# Antibody Fv replacements against a DNA-packaging protein

Target, DNA-packaging protein: MDKAAKLVILKQDLQMLTTANDEYLGTLLDLAAAAIQREGIQLIEDDTECDMAVIQYAAYLFRKRAAADTTMPRFLRWNLNNLLFSQKARAEDDV

Starting Fv, with heavy (HC) and light (LC) chains each numbered sequentially: VH: QVQLVQSGAEVKKPGSSVKVSCKASGGLFSSFIMHWVRQAPGQGLEWMGEIAYVMNTADYNQRFKGRVTITADESTSTAYMELSSLRSEDTAVYYCARRNPGSSFYVIDIWGQGTLVTVSS VL: DIVMTQTPLSLSVTPGQPASISCRSSQSVVYSDGYTLLHWYLQKPGQSPQLLIYEVSNRASGVPDRFSGSGSGTDFTLKISRVEAEDVGVYYCMQTDDSYDTFGQGTKLEIK

A model of the two together, with the target as the first chain:
């Protein structure tokens, strides 16, 4: 899923009706991808789980700016753990 | 296969704290989402919170806000739940439980044996 | 906050007869990706809970086929086609959402 397609889904999740925040939300998608990769997760192109993790993380970053005590949503946390677990399981099988 | 073994029963005074341990064996501990669930005598099950070790983040039921702390130690494959400011209403069996790290959404499928915590004057 | 309501809260069944337990949520438990995160657990006397049914209708490993789950939206049902003595215990439905796991109150099944 390309960045433009992710932006559409992100705006739907945030209930955004205009283009006023598109550049900012695009930046949040980039920051989300970088944050996920810093956790050691490989972002696979056109992988649905990876794409949704980036979108969910960007939505989290947006909501956290609005409410400083915002915690990471549990499904995002679980998706990130599942991605890392799956990548570790594949690496162990390759040994 | 995964097994969860919890620490032994405890008797505590009101106002004190308790820390229950849950040791995992037979799996990759870092891949677990470990949950804590309690059951007061003759009552149903109540979810308390969870920890995702890889993300090093815990999340809690709002009913326990500020009183529960969930942690994990990968080196010993052990998760912990600490409940502070104990009241008589906190008398319960406390369970740890694993959420299965499957390909979609995890499901809680393996439970520890339970730890009775009795809070009495 | 979501509320999970089970009916009946207690059930007494003659061996060999069917049993049906209802679970109703205060709001939809269908989430993104189309998964319905509604599960059923059995707690036998003196034991920890054990998974019976996950995601509405999937039997956990080792669960006999006399157990079946169904439902959608807010209304879910656990059925036991022929109750056996080993089925005694308390049955819980549980929903998973982005904030909580929420259990129903439980349904105690006894043998007559």

All structures and binding effects here, however believable, were computed and not measured.

## 1. HC p.Arg99Leu

Leucine replaced HC Arg99 in CDR-H3, which lay against target Trp78, close to the like charge of target Arg74. The mutant came out far behind the starting design in the prediction. No reliable pose emerged, but whatever arginine supplied apparently outweighed any relief from repulsion.

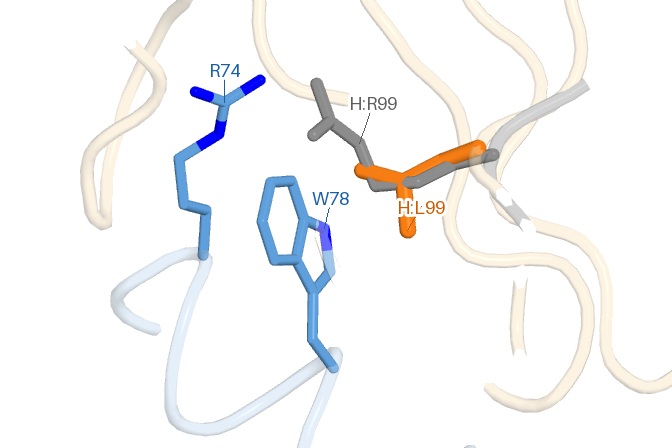
HC p.Arg99Leu overlaid on the earlier pose, with the old side chain gray, the new one orange, and target Arg74 and Trp78 blue. Here and below, any dashes link polar atoms that lie close in one sampled model; the text follows the consensus of the predictions, so the two can differ.

## 2. LC p.Asp97Ser

LC Asp97 in CDR-L3, whose backbone hydrogen-bonded to target Arg74, became serine. The predicted effect was strongly negative. The complex could not be modelled with confidence, and since serine offers the same backbone, the contact did not explain the loss.

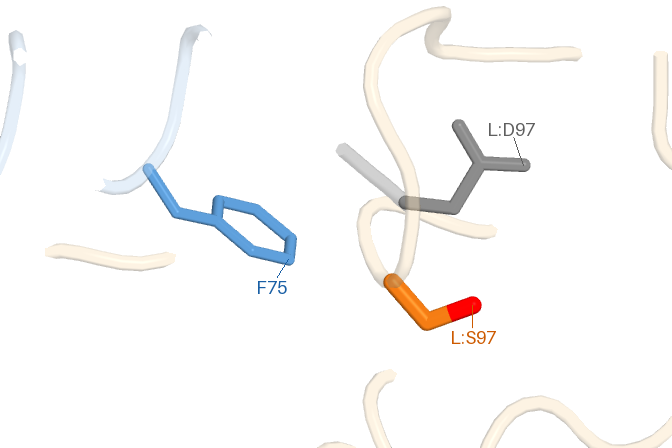
LC p.Asp97Ser overlaid on the earlier pose, with target Phe75.

## 3. HC p.Ser103Ile, HC p.Phe105Tyr, LC p.Asp98Leu

This mutant changed HC Ser103, which grazed target Asn82, along with HC Phe105 and LC Asp98, both resting on target Phe75. It scored far below the starting design. Its placement was uncertain, and no single replacement could be blamed.

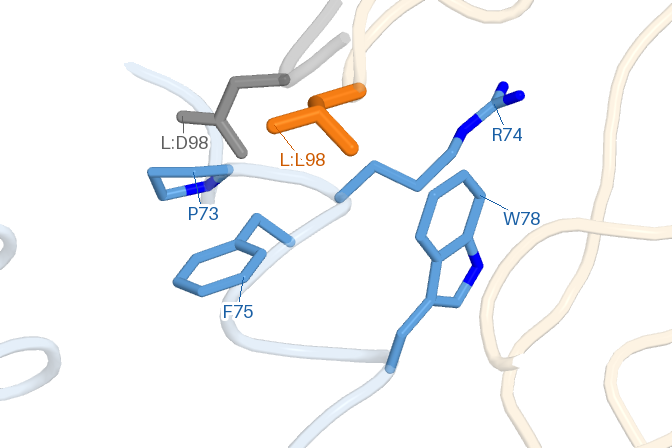
LC p.Asp98Leu with target Pro73, Arg74, Phe75 and Trp78.

## 4. LC p.Asp101Ser

Serine took the place of LC Asp101, a CDR-L3 residue salt-bridged to target Arg74. The replacement was predicted to be severely damaging. No dependable pose remained, probably because a neutral hydroxyl cannot balance arginine's charge as a carboxylate does.

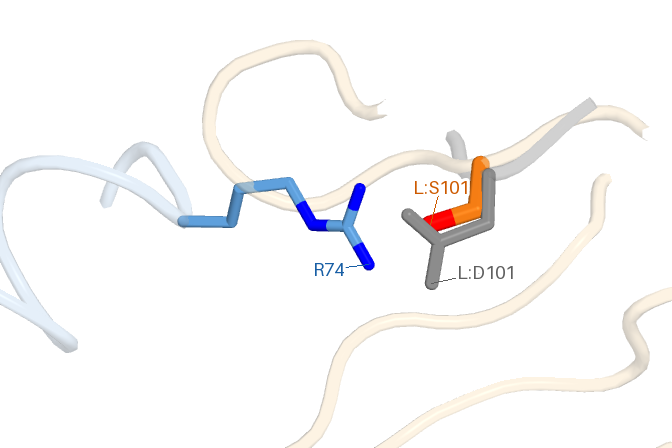
LC p.Asp101Ser overlaid on the earlier pose, with target Arg74.

## 5. HC p.Glu50Phe

HC Glu50 in CDR-H2, here changed to phenylalanine, had salt-bridged target Arg74 and Arg77 and hydrogen-bonded to target Trp78. The change was computed to be highly unfavorable. The model settled on no clear complex, plausibly because a bulky nonpolar ring could make none of those polar bonds.

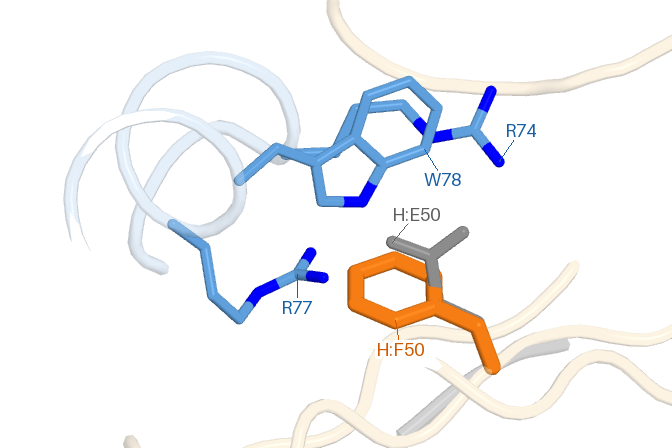
HC p.Glu50Phe overlaid on the earlier pose, with target Arg74, Arg77 and Trp78.

## 6. LC p.Tyr31Asn, LC p.Asp97Pro, LC p.Asp98Lys

Before these replacements, LC Tyr31 and LC Asp98 touched target Phe75, while the LC Asp97 backbone bonded to target Arg74. The mutant came out far behind in the prediction, leaving the starting design as the running best. Its contacts could not be assigned. Lost aromatic packing, a constrained backbone or positive charge near target Arg74 could each have contributed.

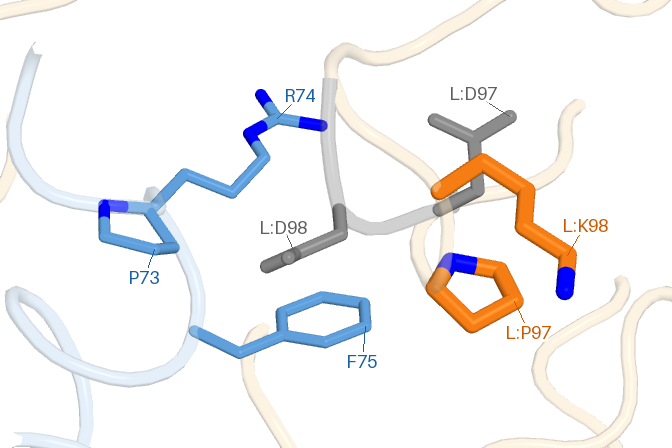
LC p.Asp98Lys and LC p.Asp97Pro overlaid on the earlier pose, with target Pro73, Arg74 and Phe75.

## 7. LC p.Tyr100Ser

LC Tyr100 in CDR-L3, which hydrogen-bonded to target Arg74 through its backbone, was reduced to serine. The predicted effect was positive, and the mutant became the running best. The backbone bond survived, the HC Ser31 backbone gained a bond to target Asn81, and HC Val54 reached target Leu80. The ring seemed dispensable, and removing it may have let the Fv settle more closely.

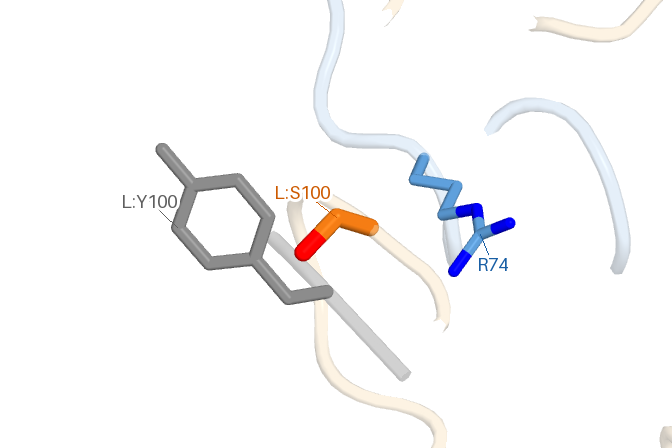
LC p.Tyr100Ser with target Arg74.

## 8. HC p.Met55Phe

Phenylalanine replaced HC Met55 in CDR-H2, which sat among target Glu39, Tyr57, Met72 and Leu80, its backbone bonded to that glutamate. The mutant scored above the running best and was carried forward. Phenylalanine kept all these contacts, while HC Val54 traded target Leu84 for target Arg77. A rigid ring probably filled this largely hydrophobic pocket better than flexible methionine.

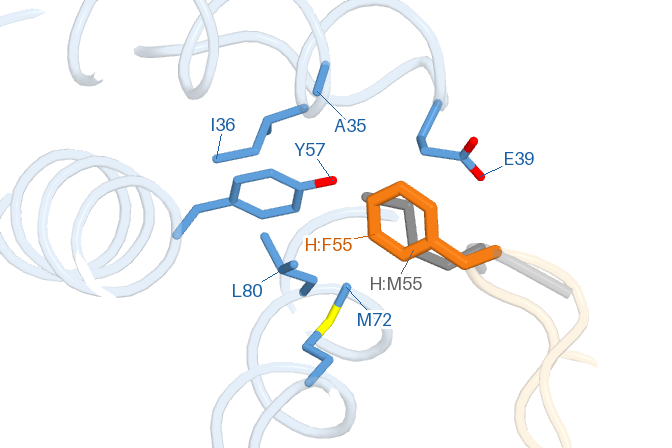
HC p.Met55Phe with target Ala35, Ile36, Glu39, Tyr57, Met72 and Leu80.

## 9. LC p.Asp97Ser

Serine was tried again at LC Asp97, whose backbone still bonded to target Arg74 in the updated design. It was computed to be very unfavorable. Once more there was no trustworthy pose, suggesting that aspartate helped to shape the loop or supplied useful charge near the target's arginine.

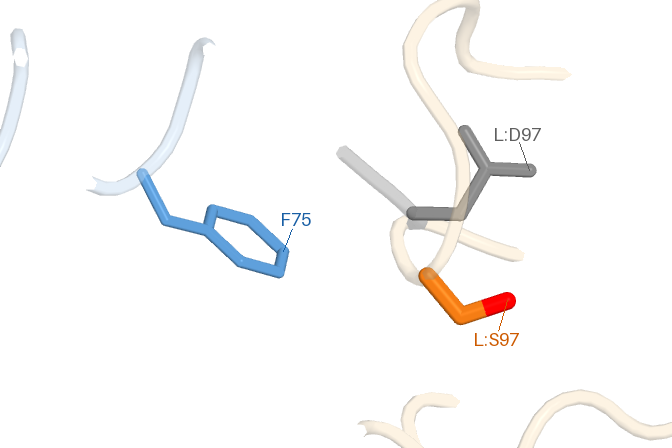
LC p.Asp97Ser superimposed on the earlier pose, with target Phe75.

## 10. LC p.Tyr31Asp

LC Tyr31 in CDR-L1, by now without a persistent target contact, became aspartate. This mutant scored far below the running best. It could not be placed reliably, and direct contacts offered no explanation, though another acid near the acidic CDR-L3 might have disturbed the loops.

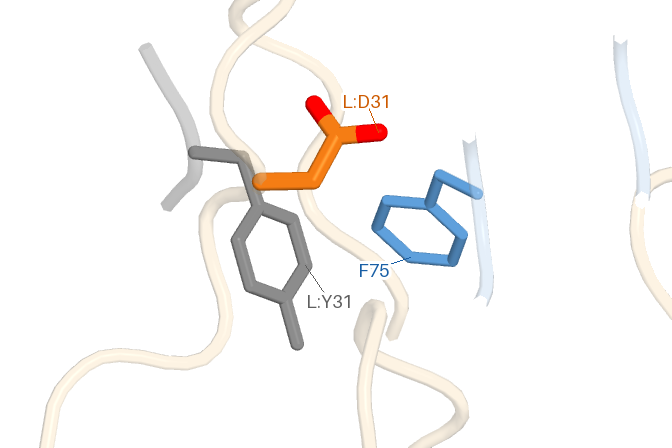
LC p.Tyr31Asp overlaid on the earlier pose, with target Phe75.

## 11. HC p.Tyr106Asn

Asparagine replaced HC Tyr106, a CDR-H3 residue lying against target Trp78. The predicted effect was negative. Asparagine kept that contact and added a hydrogen bond to target Asn82, but HC Tyr53 lost its hold on target Asn81 and Leu84. The new bond apparently did not repay the smaller side chain and the shifts elsewhere.

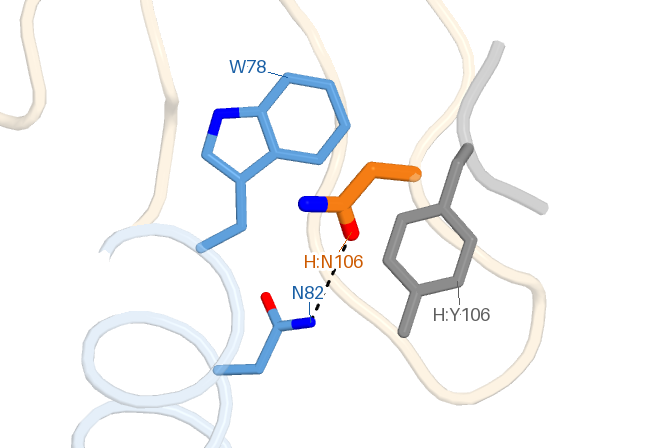
HC p.Tyr106Asn with target Trp78 and Asn82.

## 12. HC p.Tyr53Ile

HC Tyr53 in CDR-H2, changed here to isoleucine, had leaned on target Leu84 and Phe85 and bonded to target Asn81 through its backbone. The replacement was predicted to be tolerated, with no clear gain, and was not kept. Isoleucine made no lasting contact, and HC Glu50 lost its bridge to target Arg77. New packing by HC Val54 and HC Phe55 on target Leu84 perhaps compensated.

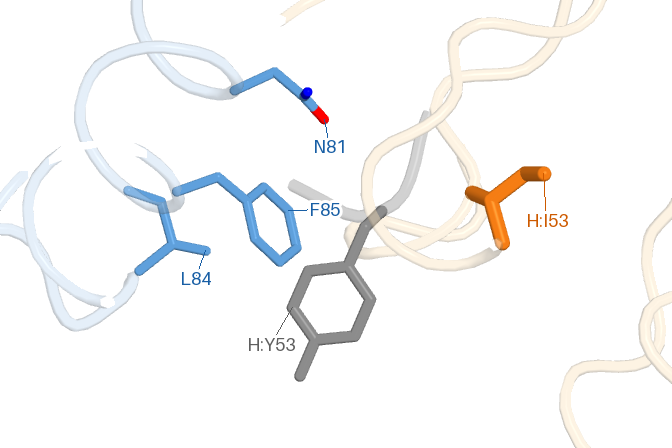
HC p.Tyr53Ile with target Asn81, Leu84 and Phe85.

## 13. HC p.Tyr53Arg, LC p.Thr96Ala, LC p.Asp98Glu

HC Tyr53, with the contacts just described, was replaced together with LC Thr96, which touched target Phe75 and Trp78, and LC Asp98, which touched target Phe75 and bonded to the target backbone at Arg74 and Phe75. The mutant came out about level in the prediction, so the running best stood. Arginine and alanine only brushed the target, whereas glutamate preserved the aspartate's contacts, suggesting that either acid could serve.

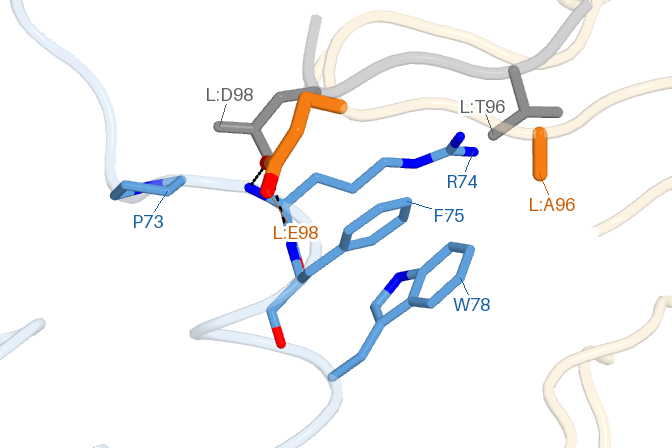
LC p.Asp98Glu and LC p.Thr96Ala with target Pro73, Arg74, Phe75 and Trp78.

## 14. HC p.Val54Asp

Aspartate replaced HC Val54, which nestled among target Glu39, Arg77, Leu80 and Asn81. This was predicted to be damaging. The new residue left those partners for target Leu84 and a salt bridge with target Lys88. A charge probably suited the partly nonpolar site beside target Glu39 too poorly for the bridge to compensate.

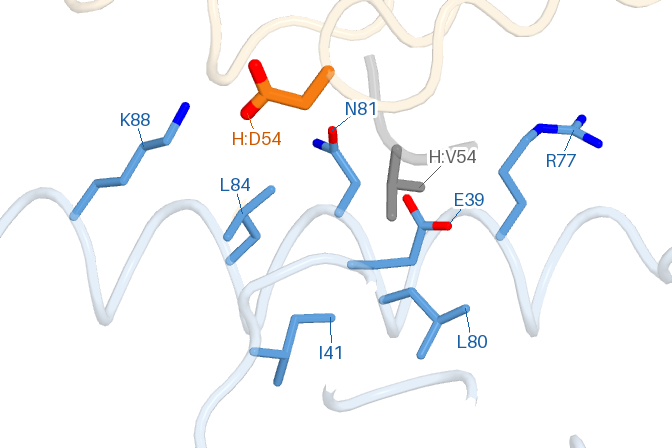
HC p.Val54Asp with target Glu39, Ile41, Arg77, Leu80, Asn81, Leu84 and Lys88.

## 15. LC p.Asp98Leu

LC Asp98, bonded to the target backbone at Arg74 and Phe75, was now changed to leucine on its own. The mutant scored far below the running best. Leucine still touched target Phe75, but the hydrogen bonds were gone. Together with the tolerated glutamate, this pointed to the carboxylate as the important feature.

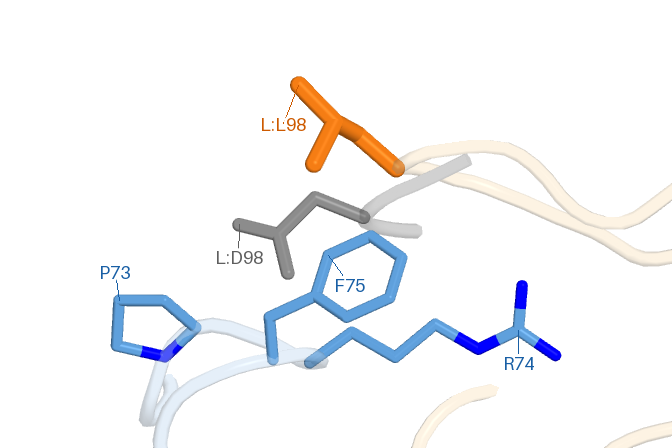
LC p.Asp98Leu with target Pro73, Arg74 and Phe75.

## 16. HC p.Ala52Gly, HC p.Ser104Pro, HC p.Tyr106Asn

Of the residues replaced, HC Ala52 touched target Arg77, HC Ser104 had no stable contact, and HC Tyr106 rested on target Trp78. The combination was predicted to be advantageous and became the running best. Glycine only skimmed the target, proline made no steady contact, and asparagine again met target Trp78 and Asn82. HC Ile33 gained target Arg77 and HC Val54 gained target Ile41 and Leu84, although HC Ser31 lost its bond to target Asn81. Since asparagine alone had been unfavorable, glycine, proline or both probably helped by reshaping the loops.

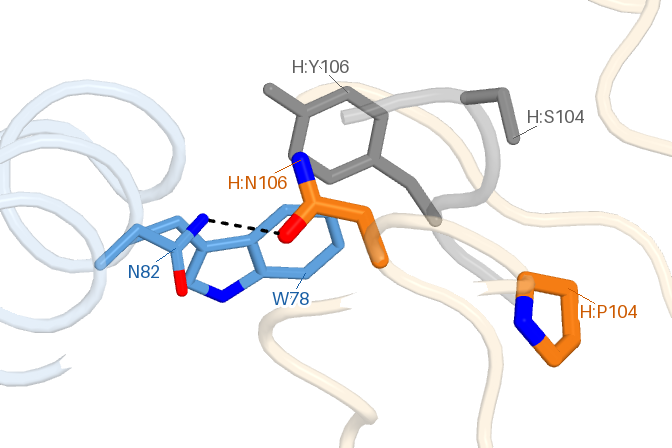
HC p.Tyr106Asn and HC p.Ser104Pro with target Trp78 and Asn82.

## 17. HC p.Arg99Ala

HC Arg99, still against target Trp78 and near target Arg74, was cut back to alanine. The mutant came out behind in the prediction. Alanine made no steady contact, and HC Phe105 parted from target Asn82. As leucine had also fared badly, arginine's reach or its flat, charged tip seemed to matter.

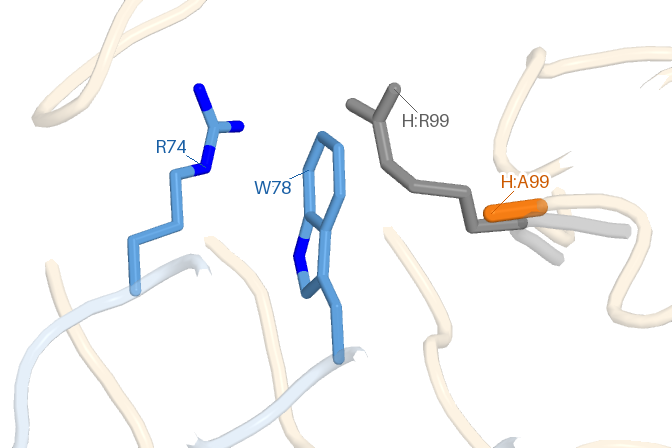
HC p.Arg99Ala with target Arg74 and Trp78.

## The overall best design

Mutant 16 was the overall best and came out far ahead of the start in the prediction. It carried LC p.Tyr100Ser with HC p.Ala52Gly, p.Met55Phe, p.Ser104Pro and p.Tyr106Asn.

Final Fv: VH: QVQLVQSGAEVKKPGSSVKVSCKASGGLFSSFIMHWVRQAPGQGLEWMGEIGYVFNTADYNQRFKGRVTITADESTSTAYMELSSLRSEDTAVYYCARRNPGSPFNVIDIWGQGTLVTVSS VL: DIVMTQTPLSLSVTPGQPASISCRSSQSVVYSDGYTLLHWYLQKPGQSPQLLIYEVSNRASGVPDRFSGSGSGTDFTLKISRVEAEDVGVYYCMQTDDSSDTFGQGTKLEIK

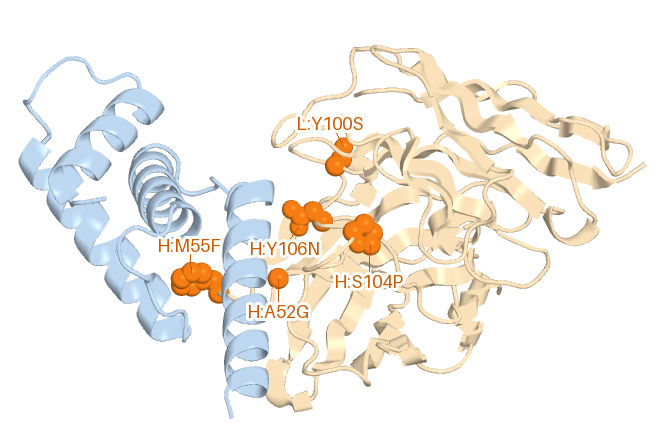
The final complex, with the target pale blue, the binder pale orange and side chains that differ from the start as orange spheres.

## What the predictions favored

Around target Arg74 and Arg77, the predictions favored acids: HC Glu50 and LC Asp101 for salt bridges, aspartate or glutamate at LC 98 for the target backbone, and LC Asp97 for less clear reasons. Near target Leu80 they favored hydrophobic side chains, with valine at HC 54 and phenylalanine at HC 55, whose ring finally reached target Ala35 and Ile36 as well. Against target Trp78, HC Arg99 was preferred despite the nearby like charge.

Small serine suited LC 100, where the backbone made the contact, and HC 53 tolerated variety. Asparagine at HC 106 came out ahead only alongside HC Gly52 and HC Pro104. The predictions argued against removing the CDR-L3 acids or HC Glu50, shortening HC Arg99, and placing aspartate at HC 54 or LC 31.